Target, a pyridoxamine 5'-phosphate oxidase family protein from Acidimicrobiia: MSKAVDLDQLATVIGEFPFAFLVSVAEDASPHVLSVLPRFESGTLVVDGVGRHTQANVGASGRATLVWPPTDPADFSLIVDGAATCVGSTLRIEPTSGIYHRPAVDADGTRTGSDCAPISSPTP

Starting nanobody (VHH): EVQLLESGGGLVQAGDSLRLSCAASGRTSSIKTMGWFRQAPGKEREFVAAISWSGGSTYYADSVKGRFTISRDNAKNTVYLQMNSLKPEDTAIYYCAASPSSRLRLLLNPELLDYWGQGTQVTVSS

A model of the two together, with the target as the first chain:
Amino acid sequence: MSKAVDLDQLATVIGEFPFAFLVSVAEDASPHVLSVLPRFESGTLVVDGVGRHTQANVGASGRATLVWPPTDPADFSLIVDGAATCVGSTLRIEPTSGIYHRPAVDADGTRTGSDCAPISSPTP
Amino acid sequence: EVQLLESGGGLVQAGDSLRLSCAASGRTSSIKTMGWFRQAPGKEREFVAAISWSGGSTYYADSVKGRFTISRDNAKNTVYLQMNSLKPEDTAIYYCAASPSSRLRLLLNPELLDYWGQGTQVTVSS
């Protein structure tokens, strides 16, 4: 059973991160990536002051992704995909999926894949 | 690997206090945060409290705030949960958990916890 993004958990955990990367994709599949300071407003992630490339990409695709990177490379990132709209230079993202992600390592420190979990309420 | 062993559970009366301990052993240098969860019969495992290894920052579930205190003894690699003013609704199996993440609030999601104890039963009679 798929789970919706837990917006209360998301609002709480993004406070642990100082910034995010915003990813938008042009019609030719070229990514545009920049550092942003997203804020949470009534279930929506908001990025102020986005430039023309982001506005154009979002206008065409209706999508954007935020990635909150860890300070420690072995720690979790947050990755949130969502439906996106721009009004002027203000970007709003309604989360549609979200995960925690880190590299998985064995006891010897060898990379073995990825650890992922949804940003969702725990199941019994 | 890391092993966690809870102790201190038991049967008490409403209003009593109880102190749980969680001793960590093995490769404990990788642990950055530890916490307590609980699971009552027929309910989801829920977050209770967490403490960071560095700086001693703490975070509590609203249902226990003001009544429970999490603490750490650095010399013993042990985390404690002091439970005061116990209520019948605190009845549960209490689990210790640990994570290499330094981000205390990630412990809200039990799927992110790397290491778990086997649990200790706390029963609070009215």
């Amino acid at each position: 059973m798929s789970k919706a993004v837990d917006l209360d958990q998301l609002a709480t955990v993004i406070g642990e991160f100082p910034f995010a990367f915003l990813v938008s994709v042009a019609e030719d599949a070229s990514p545009h990536v920049l550092s942003v300071l997203p804020r949470f407003e009534s279930g929506t992630l908001v990025v102020d002051g986005v430039g023309r490339h982001t506005q154009a990409n979002v206008g065409a695709s209706g999508r954007a992704t935020l990635v909150w990177p860890p300070t420690d490379p072995a720690d979790f990132s947050l990755i949130v995909d969502g439906a996106a709209t721009c009004v002027g230079s203000t970007l709003r993202i309604e989360p549609t999926s979200g995960i925690y992600h880190r590299p998985a390592v064995d006891a010897d420190g060898t990379r073995t894949g990825s650890d992922c979990a949804p940003i969702s309420s725990p199941t019994p | 690997e890391v092993q966690l062993l809870e102790s201190g559970g038991g049967l008490v009366q409403a209003g009593d206090s109880l102190r749980l301990s969680c001793a960590a052993s093995g490769r404990t240098s990788s642990i950055k945060t530890m916490g307590w969860f609980r699971q009552a019969p027929g309910k989801e495992r829920e977050f209770v409290a967490a403490i960071s290894w560095s700086g001693g920052s703490t975070y509590y579930a609203d249902s226990v705030k003001g009544r429970f205190t999490i603490s750490r003894d650095n010399a013993k690699n042990t985390v404690y949960l002091q439970m005061n003013s116990l209520k019948p609704e605190d009845t549960a199996i209490y689990y210790c958990a640990a994570s290499p993440s330094s981000r205390l609030r990630l412990l809200l999601n039990p799927e992110l916890l790397d290491y778990w104890g086997q649990g200790t039963q706390v029963t609070v009679s009215s």

The site combines a target helix carrying Gln9, Thr12, Val13 and Glu16, loop residues Phe17, Asp75 and Phe76, and strand residues Tyr100 and Arg102. The nanobody meets it mostly through CDR3, where the edits lie unless noted. Numbering runs sequentially along each chain, with no antibody scheme. All structures and outcomes here are computed predictions, not measurements.

The first variant is Arg103→Asp. The arginine forms a salt bridge with target Asp75, hydrogen-bonds to the Glu16 backbone and lies against Glu16, Phe17 and Pro70. The predicted effect is negative, and the model cannot place the variant reliably. A carboxylate is probably unwelcome between acidic target residues.

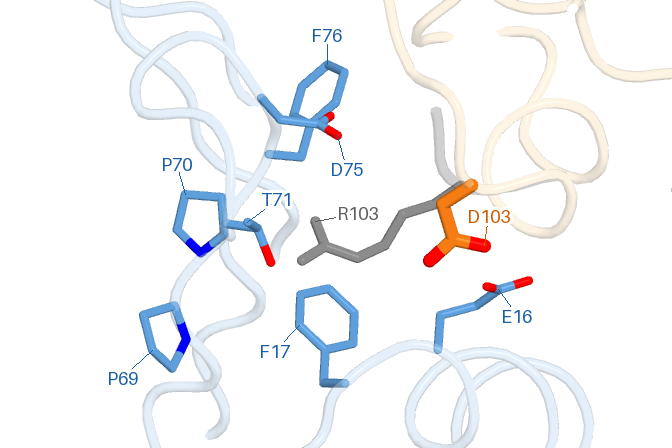
Arg103→Asp overlaid on the earlier pose, with the old side chain gray, the new one orange and target residues, including Glu16 and Asp75, blue. Only one of the repeated predictions is pictured each time, with dashes for its possible hydrogen bonds; a bond that most other predictions lack is treated as absent in the text.

Arg105→Ser replaces a side chain that rests on the target helix at Thr12 and Glu16 and pairs with the latter's charge. This variant ranks lower than the start. No dependable pose emerges, but serine is presumably too short to cover that stretch of helix.

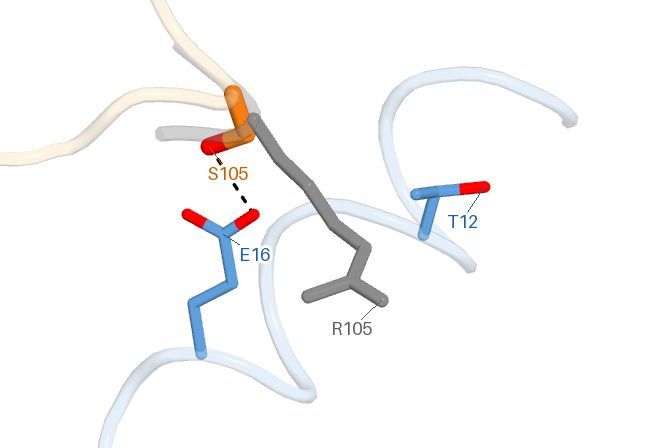
Arg105→Ser beside target Thr12 and Glu16.

Ser101→Glu, Arg105→Asn, Leu106→Met and Asn109→Gly come together. Besides Arg105's helix contacts, this involves Ser101's hydrogen bond to target Asp75, Leu106's packing against target Val13, Phe76 and Tyr100, and Asn109's hydrogen bonds to target Gln9 and the Pro118 backbone. The set is predicted to weaken binding. Its placement is uncertain, and no single edit can be blamed.

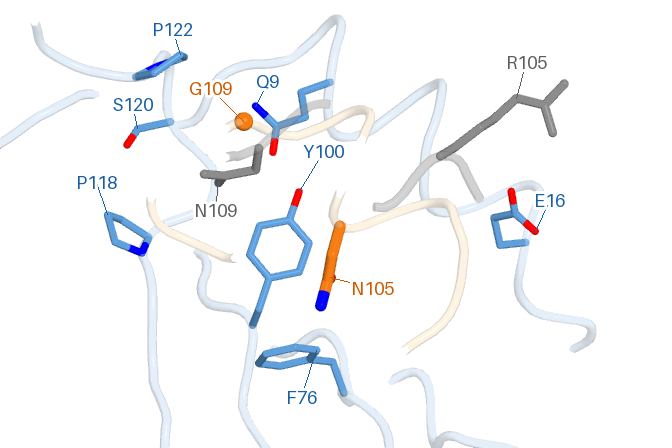
Arg105→Asn and Asn109→Gly overlaid on the earlier pose, near target Gln9, Glu16 and Pro118.

Asn109→His on its own changes the residue that bonds to target Gln9 and Pro118 while leaning on Tyr100. The result is a poorer predicted binder, without a trustworthy pose. A ring may be unable to reproduce the small amide's hydrogen-bond geometry.

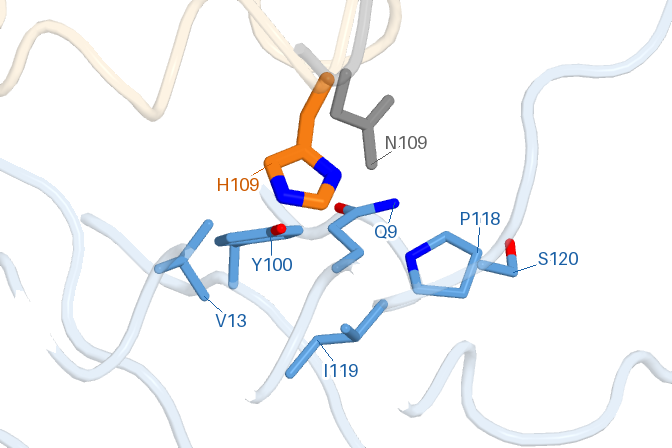
Asn109→His overlaid on the earlier pose, among target Gln9, Tyr100 and Pro118.

Asp114→Ala edits the salt-bridge partner of target Arg102. By the model, this variant is less likely to bind. Its contacts cannot be read with confidence, though losing the charge pair is the natural explanation.

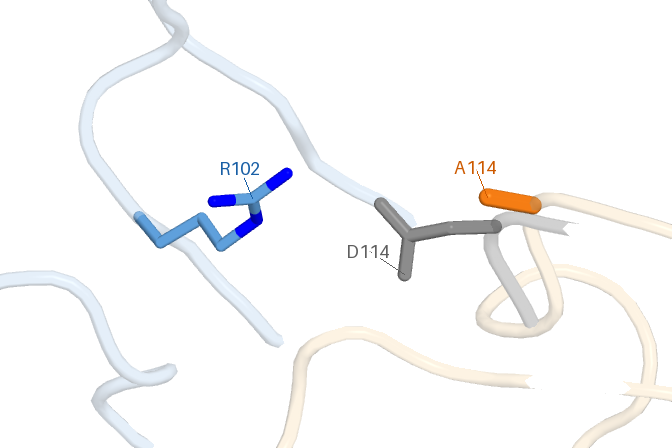
Asp114→Ala opposite target Arg102.

Another variant combines Arg103→Tyr, Leu106→Lys, Asn109→His and Leu112→Lys. Both leucines sit against target Phe76 and Tyr100, while Arg103 and Asn109 make the polar contacts described above. It ranks lower, so the start remains the current lead. The pose is unresolved. Putting charges on an aromatic patch is plausibly costly, but Asn109→His was already unfavorable alone.

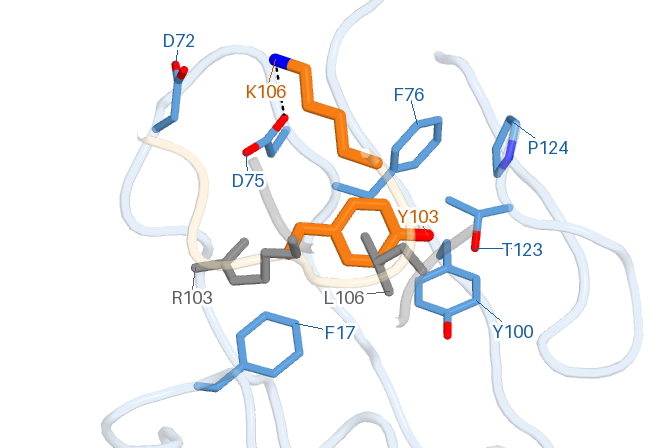
Arg103→Tyr and Leu106→Lys with target Phe17, Asp75, Phe76 and Tyr100.

Arg103→Lys returns to the arginine that spans target Glu16, Phe17, Pro70 and Asp75. It is predicted to strengthen binding greatly and becomes the current lead. Lysine keeps the Glu16 backbone bond and the Glu16 and Phe17 packing, gives up Pro70 and the Asp75 salt bridge, and hydrogen-bonds to target Thr71. Binder Glu111 also reaches target Ala117. A slimmer cation may let the loop settle better while still suiting the acidic surroundings, though the contacts hardly explain so large a gain.

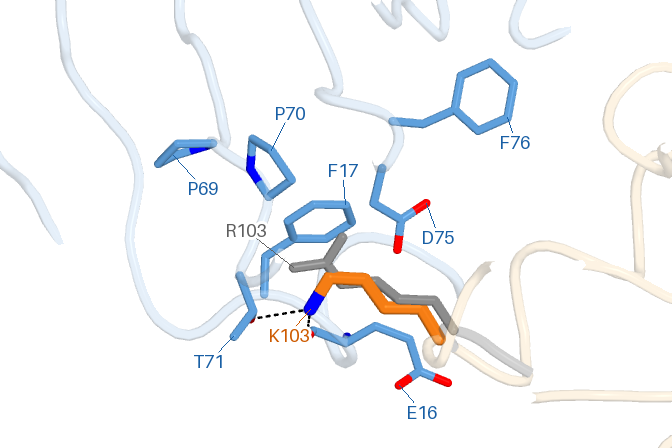
Arg103→Lys among target Glu16, Phe17, Thr71 and Asp75.

On that background, Asp114→Tyr swaps the acid paired with target Arg102 for an aromatic. The predicted effect is negative. Tyrosine lies against target Phe76 and Arg102 and hydrogen-bonds to Arg102 and Asp115. Elsewhere, binder Arg27 and Ser102 pick up target Ala107 and Asp75 respectively, while framework Glu44 leaves target Thr123. The added contacts apparently do not make up for the salt bridge.

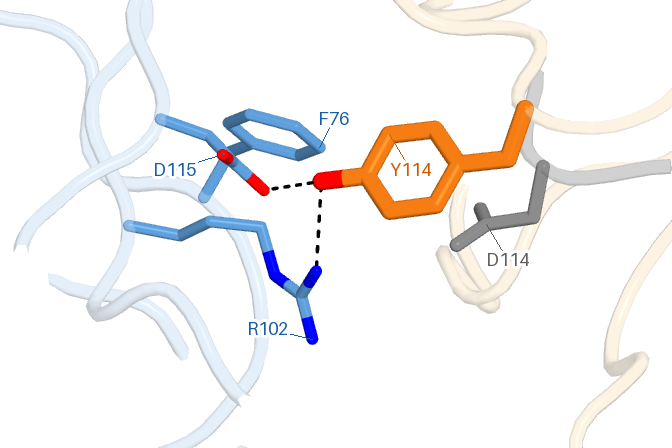
Asp114→Tyr with target Phe76, Arg102 and Asp115.

Next come Pro100→Thr, Leu104→Ser, Asn109→Phe and Leu112→Phe. Pro100 only grazes target Arg102, Leu104 bonds through its backbone to target Glu16, and Asn109 and Leu112 both touch target Tyr100. This is a far poorer predicted binder, with no settled pose. The phenylalanines might crowd the area around that tyrosine, but the edits cannot be separated.

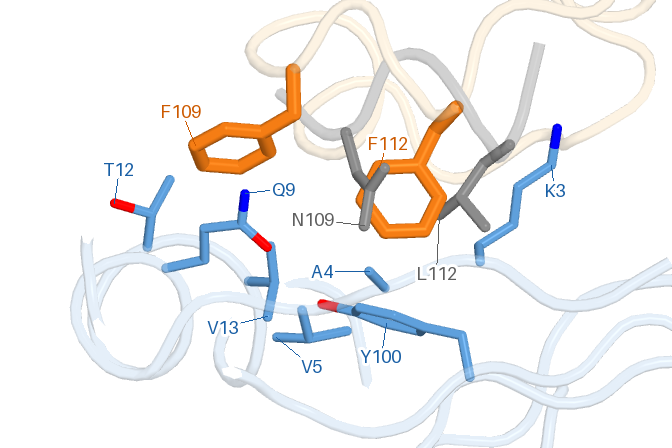
Leu112→Phe and Asn109→Phe with target Gln9, Thr12, Val13 and Tyr100.

Leu108→Tyr alters a residue resting on target Thr12. It ranks below the current lead. The tyrosine lies on target Gln9 instead, Tyr59 in CDR2 takes up Thr12, and binder Arg105 loses its salt bridge to target Glu16. The larger ring may shift how the loop sits on the helix.

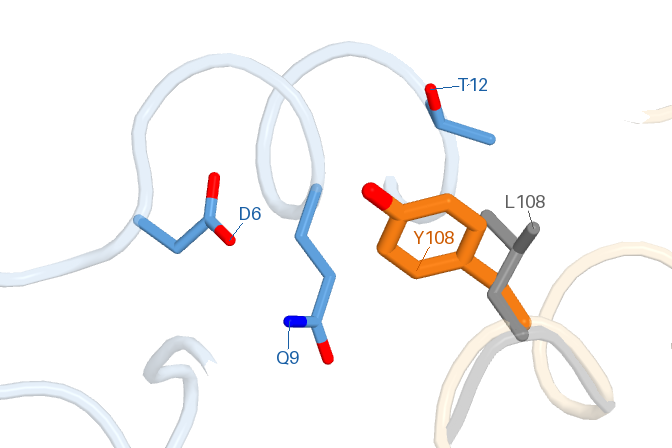
Leu108→Tyr near target Asp6, Gln9 and Thr12.

Pro100→Arg puts a long cation where proline just brushes target Arg102. The model finds this variant more likely to bind, and the edit is carried forward with Lys103. The arginine forms a salt bridge with target Asp115, which may outweigh its closeness to the like-charged Arg102. The binder's Ser102 backbone gains a bond to target Asp75, and Leu108 reaches target Gln9. Salt bridges from binder Lys32 and Arg105 to target Asp72 and Glu16 are lost.

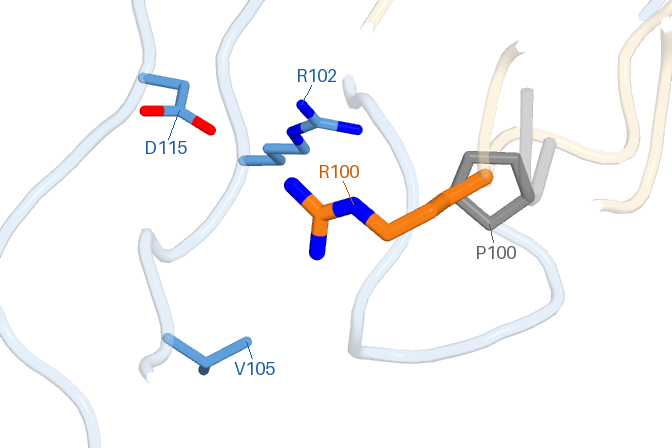
Pro100→Arg with target Arg102, Val105 and Asp115.

Lys32→His in CDR1 arrives with Leu108→Ile, Glu111→Met and Leu112→Met. Lys32 has only marginal contact with target Asp72, Leu108 touches target Gln9 and Thr12, Glu111 meets target Ala117, and Leu112 covers target Phe76 and Tyr100. The predicted effect is positive, and all four join the current lead. Ile108 adds target Val13, the methionines keep their predecessors' partners, and His32 makes no lasting contact. Binder Leu106 extends to target Glu16 and Phe17, and Tyr59 to target Thr12. Snugger nonpolar packing is a reasonable guess, though no one edit can take the credit.

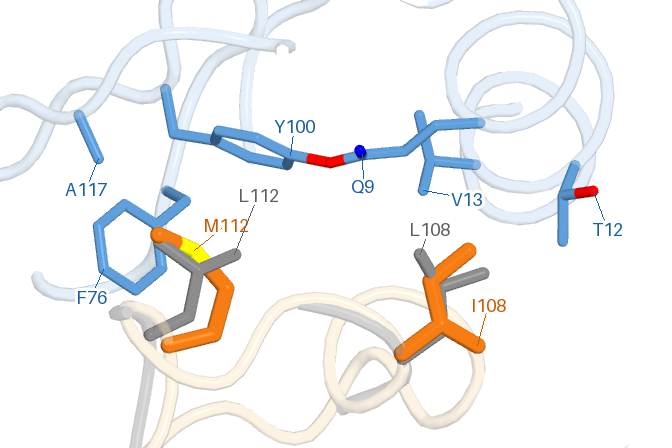
Leu108→Ile and Leu112→Met against target Gln9, Thr12, Val13, Phe76 and Tyr100.

Ser102→Gly changes a serine that bonds to target Asp75 through both backbone and side chain. Predicted binding is essentially unchanged, and the current lead keeps serine. Glycine retains the backbone bond. Binder Arg100 recovers its bridge to target Asp115, which had lapsed, and Asn109 gains contacts with target Gln9 and Pro118. The hydroxyl seems dispensable, or its loss is offset.

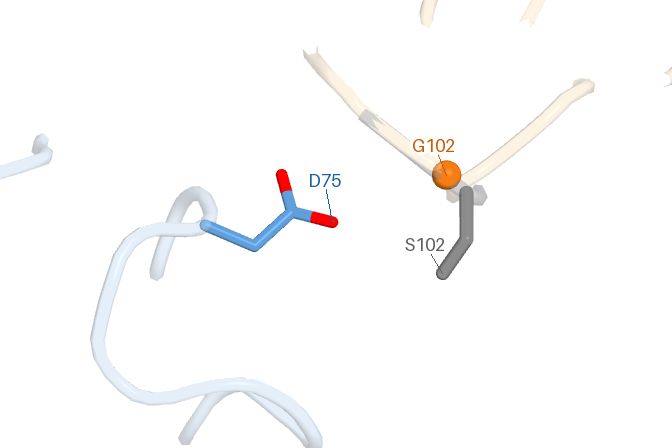
Ser102→Gly beside target Asp75.

Leu104→Trp enlarges a residue that engages target Glu16 through its backbone. The edit is predicted to weaken binding. Tryptophan keeps that bond and leans on Glu16, and the bonds to target Asp115 and Pro118 reappear, but binder Leu106 loses target Phe17. The bulk may disturb neighboring packing, although the contacts give no clear answer.

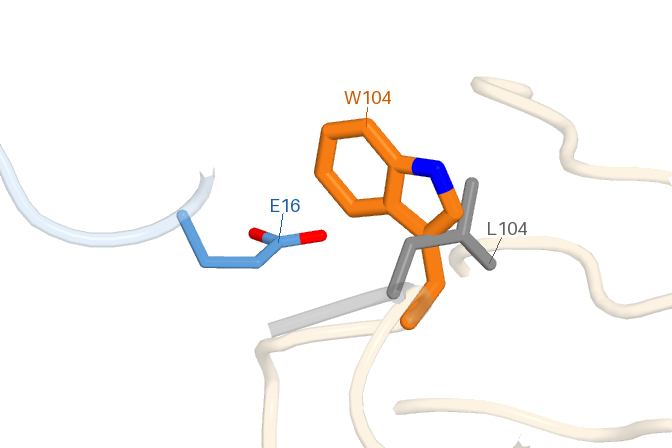
Leu104→Trp beside target Glu16.

Lys103→Gly, Arg105→His, Leu106→Asp and Ile108→Thr change residues that together cover the target from Gln9 to Phe17, with Leu106 also reaching Phe76 and Tyr100. The variant ranks far lower and cannot be placed with any certainty. Stripping away packing while putting an acid into a hydrophobic patch probably contributes, but the individual effects are unknown.

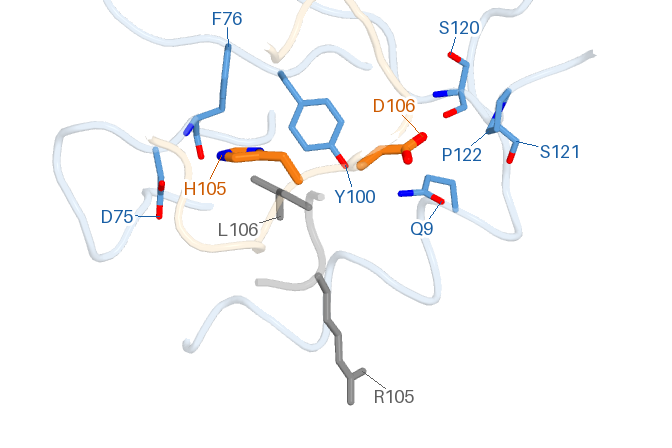
Leu106→Asp and Arg105→His with target Gln9, Asp75, Phe76 and Tyr100.

Tyr59→Phe is combined with Leu104→His, Asn109→Ser and Asp114→Glu. The old residues contact, in order, target Thr12, Glu16, Gln9 with Tyr100, and Arg102. By the model, this variant is much less likely to bind. Phe59 keeps its packing, His104 adds a hydrogen bond to target Glu16, and Glu114 preserves the salt bridge. Ser109 still touches target Tyr100 but loses the Gln9 bond, and binder Ser101 comes off target Phe76. Those losses may matter, but they do not fully explain the drop.

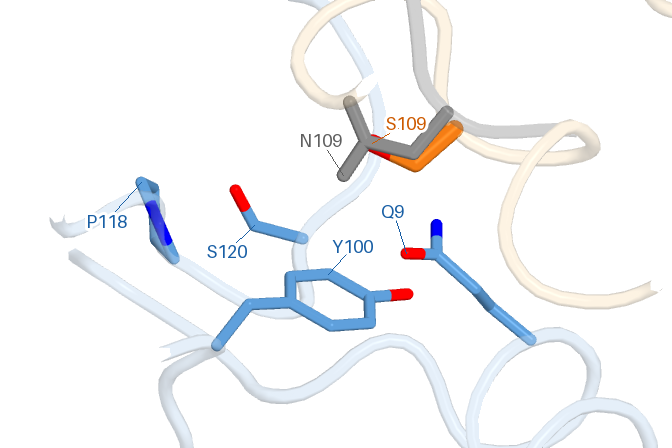
Asn109→Ser among target Gln9, Tyr100, Pro118 and Ser120.

The best design overall carries Lys32→His, Pro100→Arg, Arg103→Lys, Leu108→Ile, Glu111→Met and Leu112→Met. It ranks far higher than the start, and its interface is predicted with confidence.

Its sequence: EVQLLESGGGLVQAGDSLRLSCAASGRTSSIHTMGWFRQAPGKEREFVAAISWSGGSTYYADSVKGRFTISRDNAKNTVYLQMNSLKPEDTAIYYCAASRSSKLRLLINPMMLDYWGQGTQVTVSS

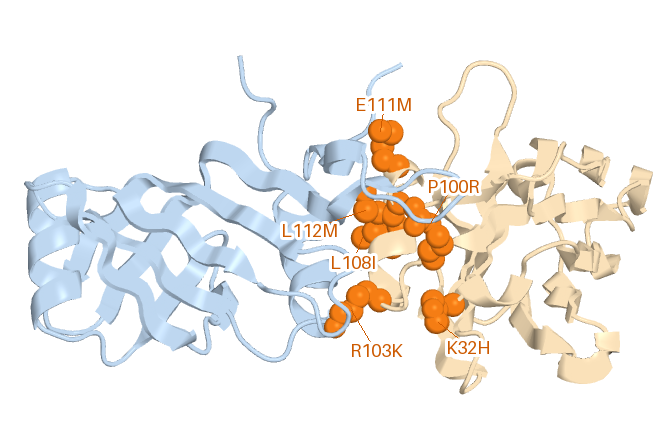
The whole final complex, with the target pale blue, the binder pale orange and side chains that differ from the start as orange spheres.

For this target, the predictions favor a CDR3 with a hydrophobic center and specific polar edges. Binder Leu106, Ile108 and Met112 cover the surface formed by target Val13, Phe17, Phe76 and Tyr100, although the evidence for these particular side chains comes mostly from grouped edits. The clearest preference is lysine at binder position 103, beside target Glu16 and Phe17. The model also favors arginine at 105 along the helix, arginine at 100 near target Asp115, asparagine at 109 for target Gln9, and aspartate at 114 for target Arg102. Binder position 102 accepts either serine or glycine.

The predictions argue against an acid at binder position 103, a short side chain at 105, large aromatics at 104 or 108, and replacing Asn109 or Asp114. Charges at 106 or 112 look risky too, though they appear only in combinations. Extra contacts alone are a poor guide, since Tyr114 and Trp104 both add some and still rank lower.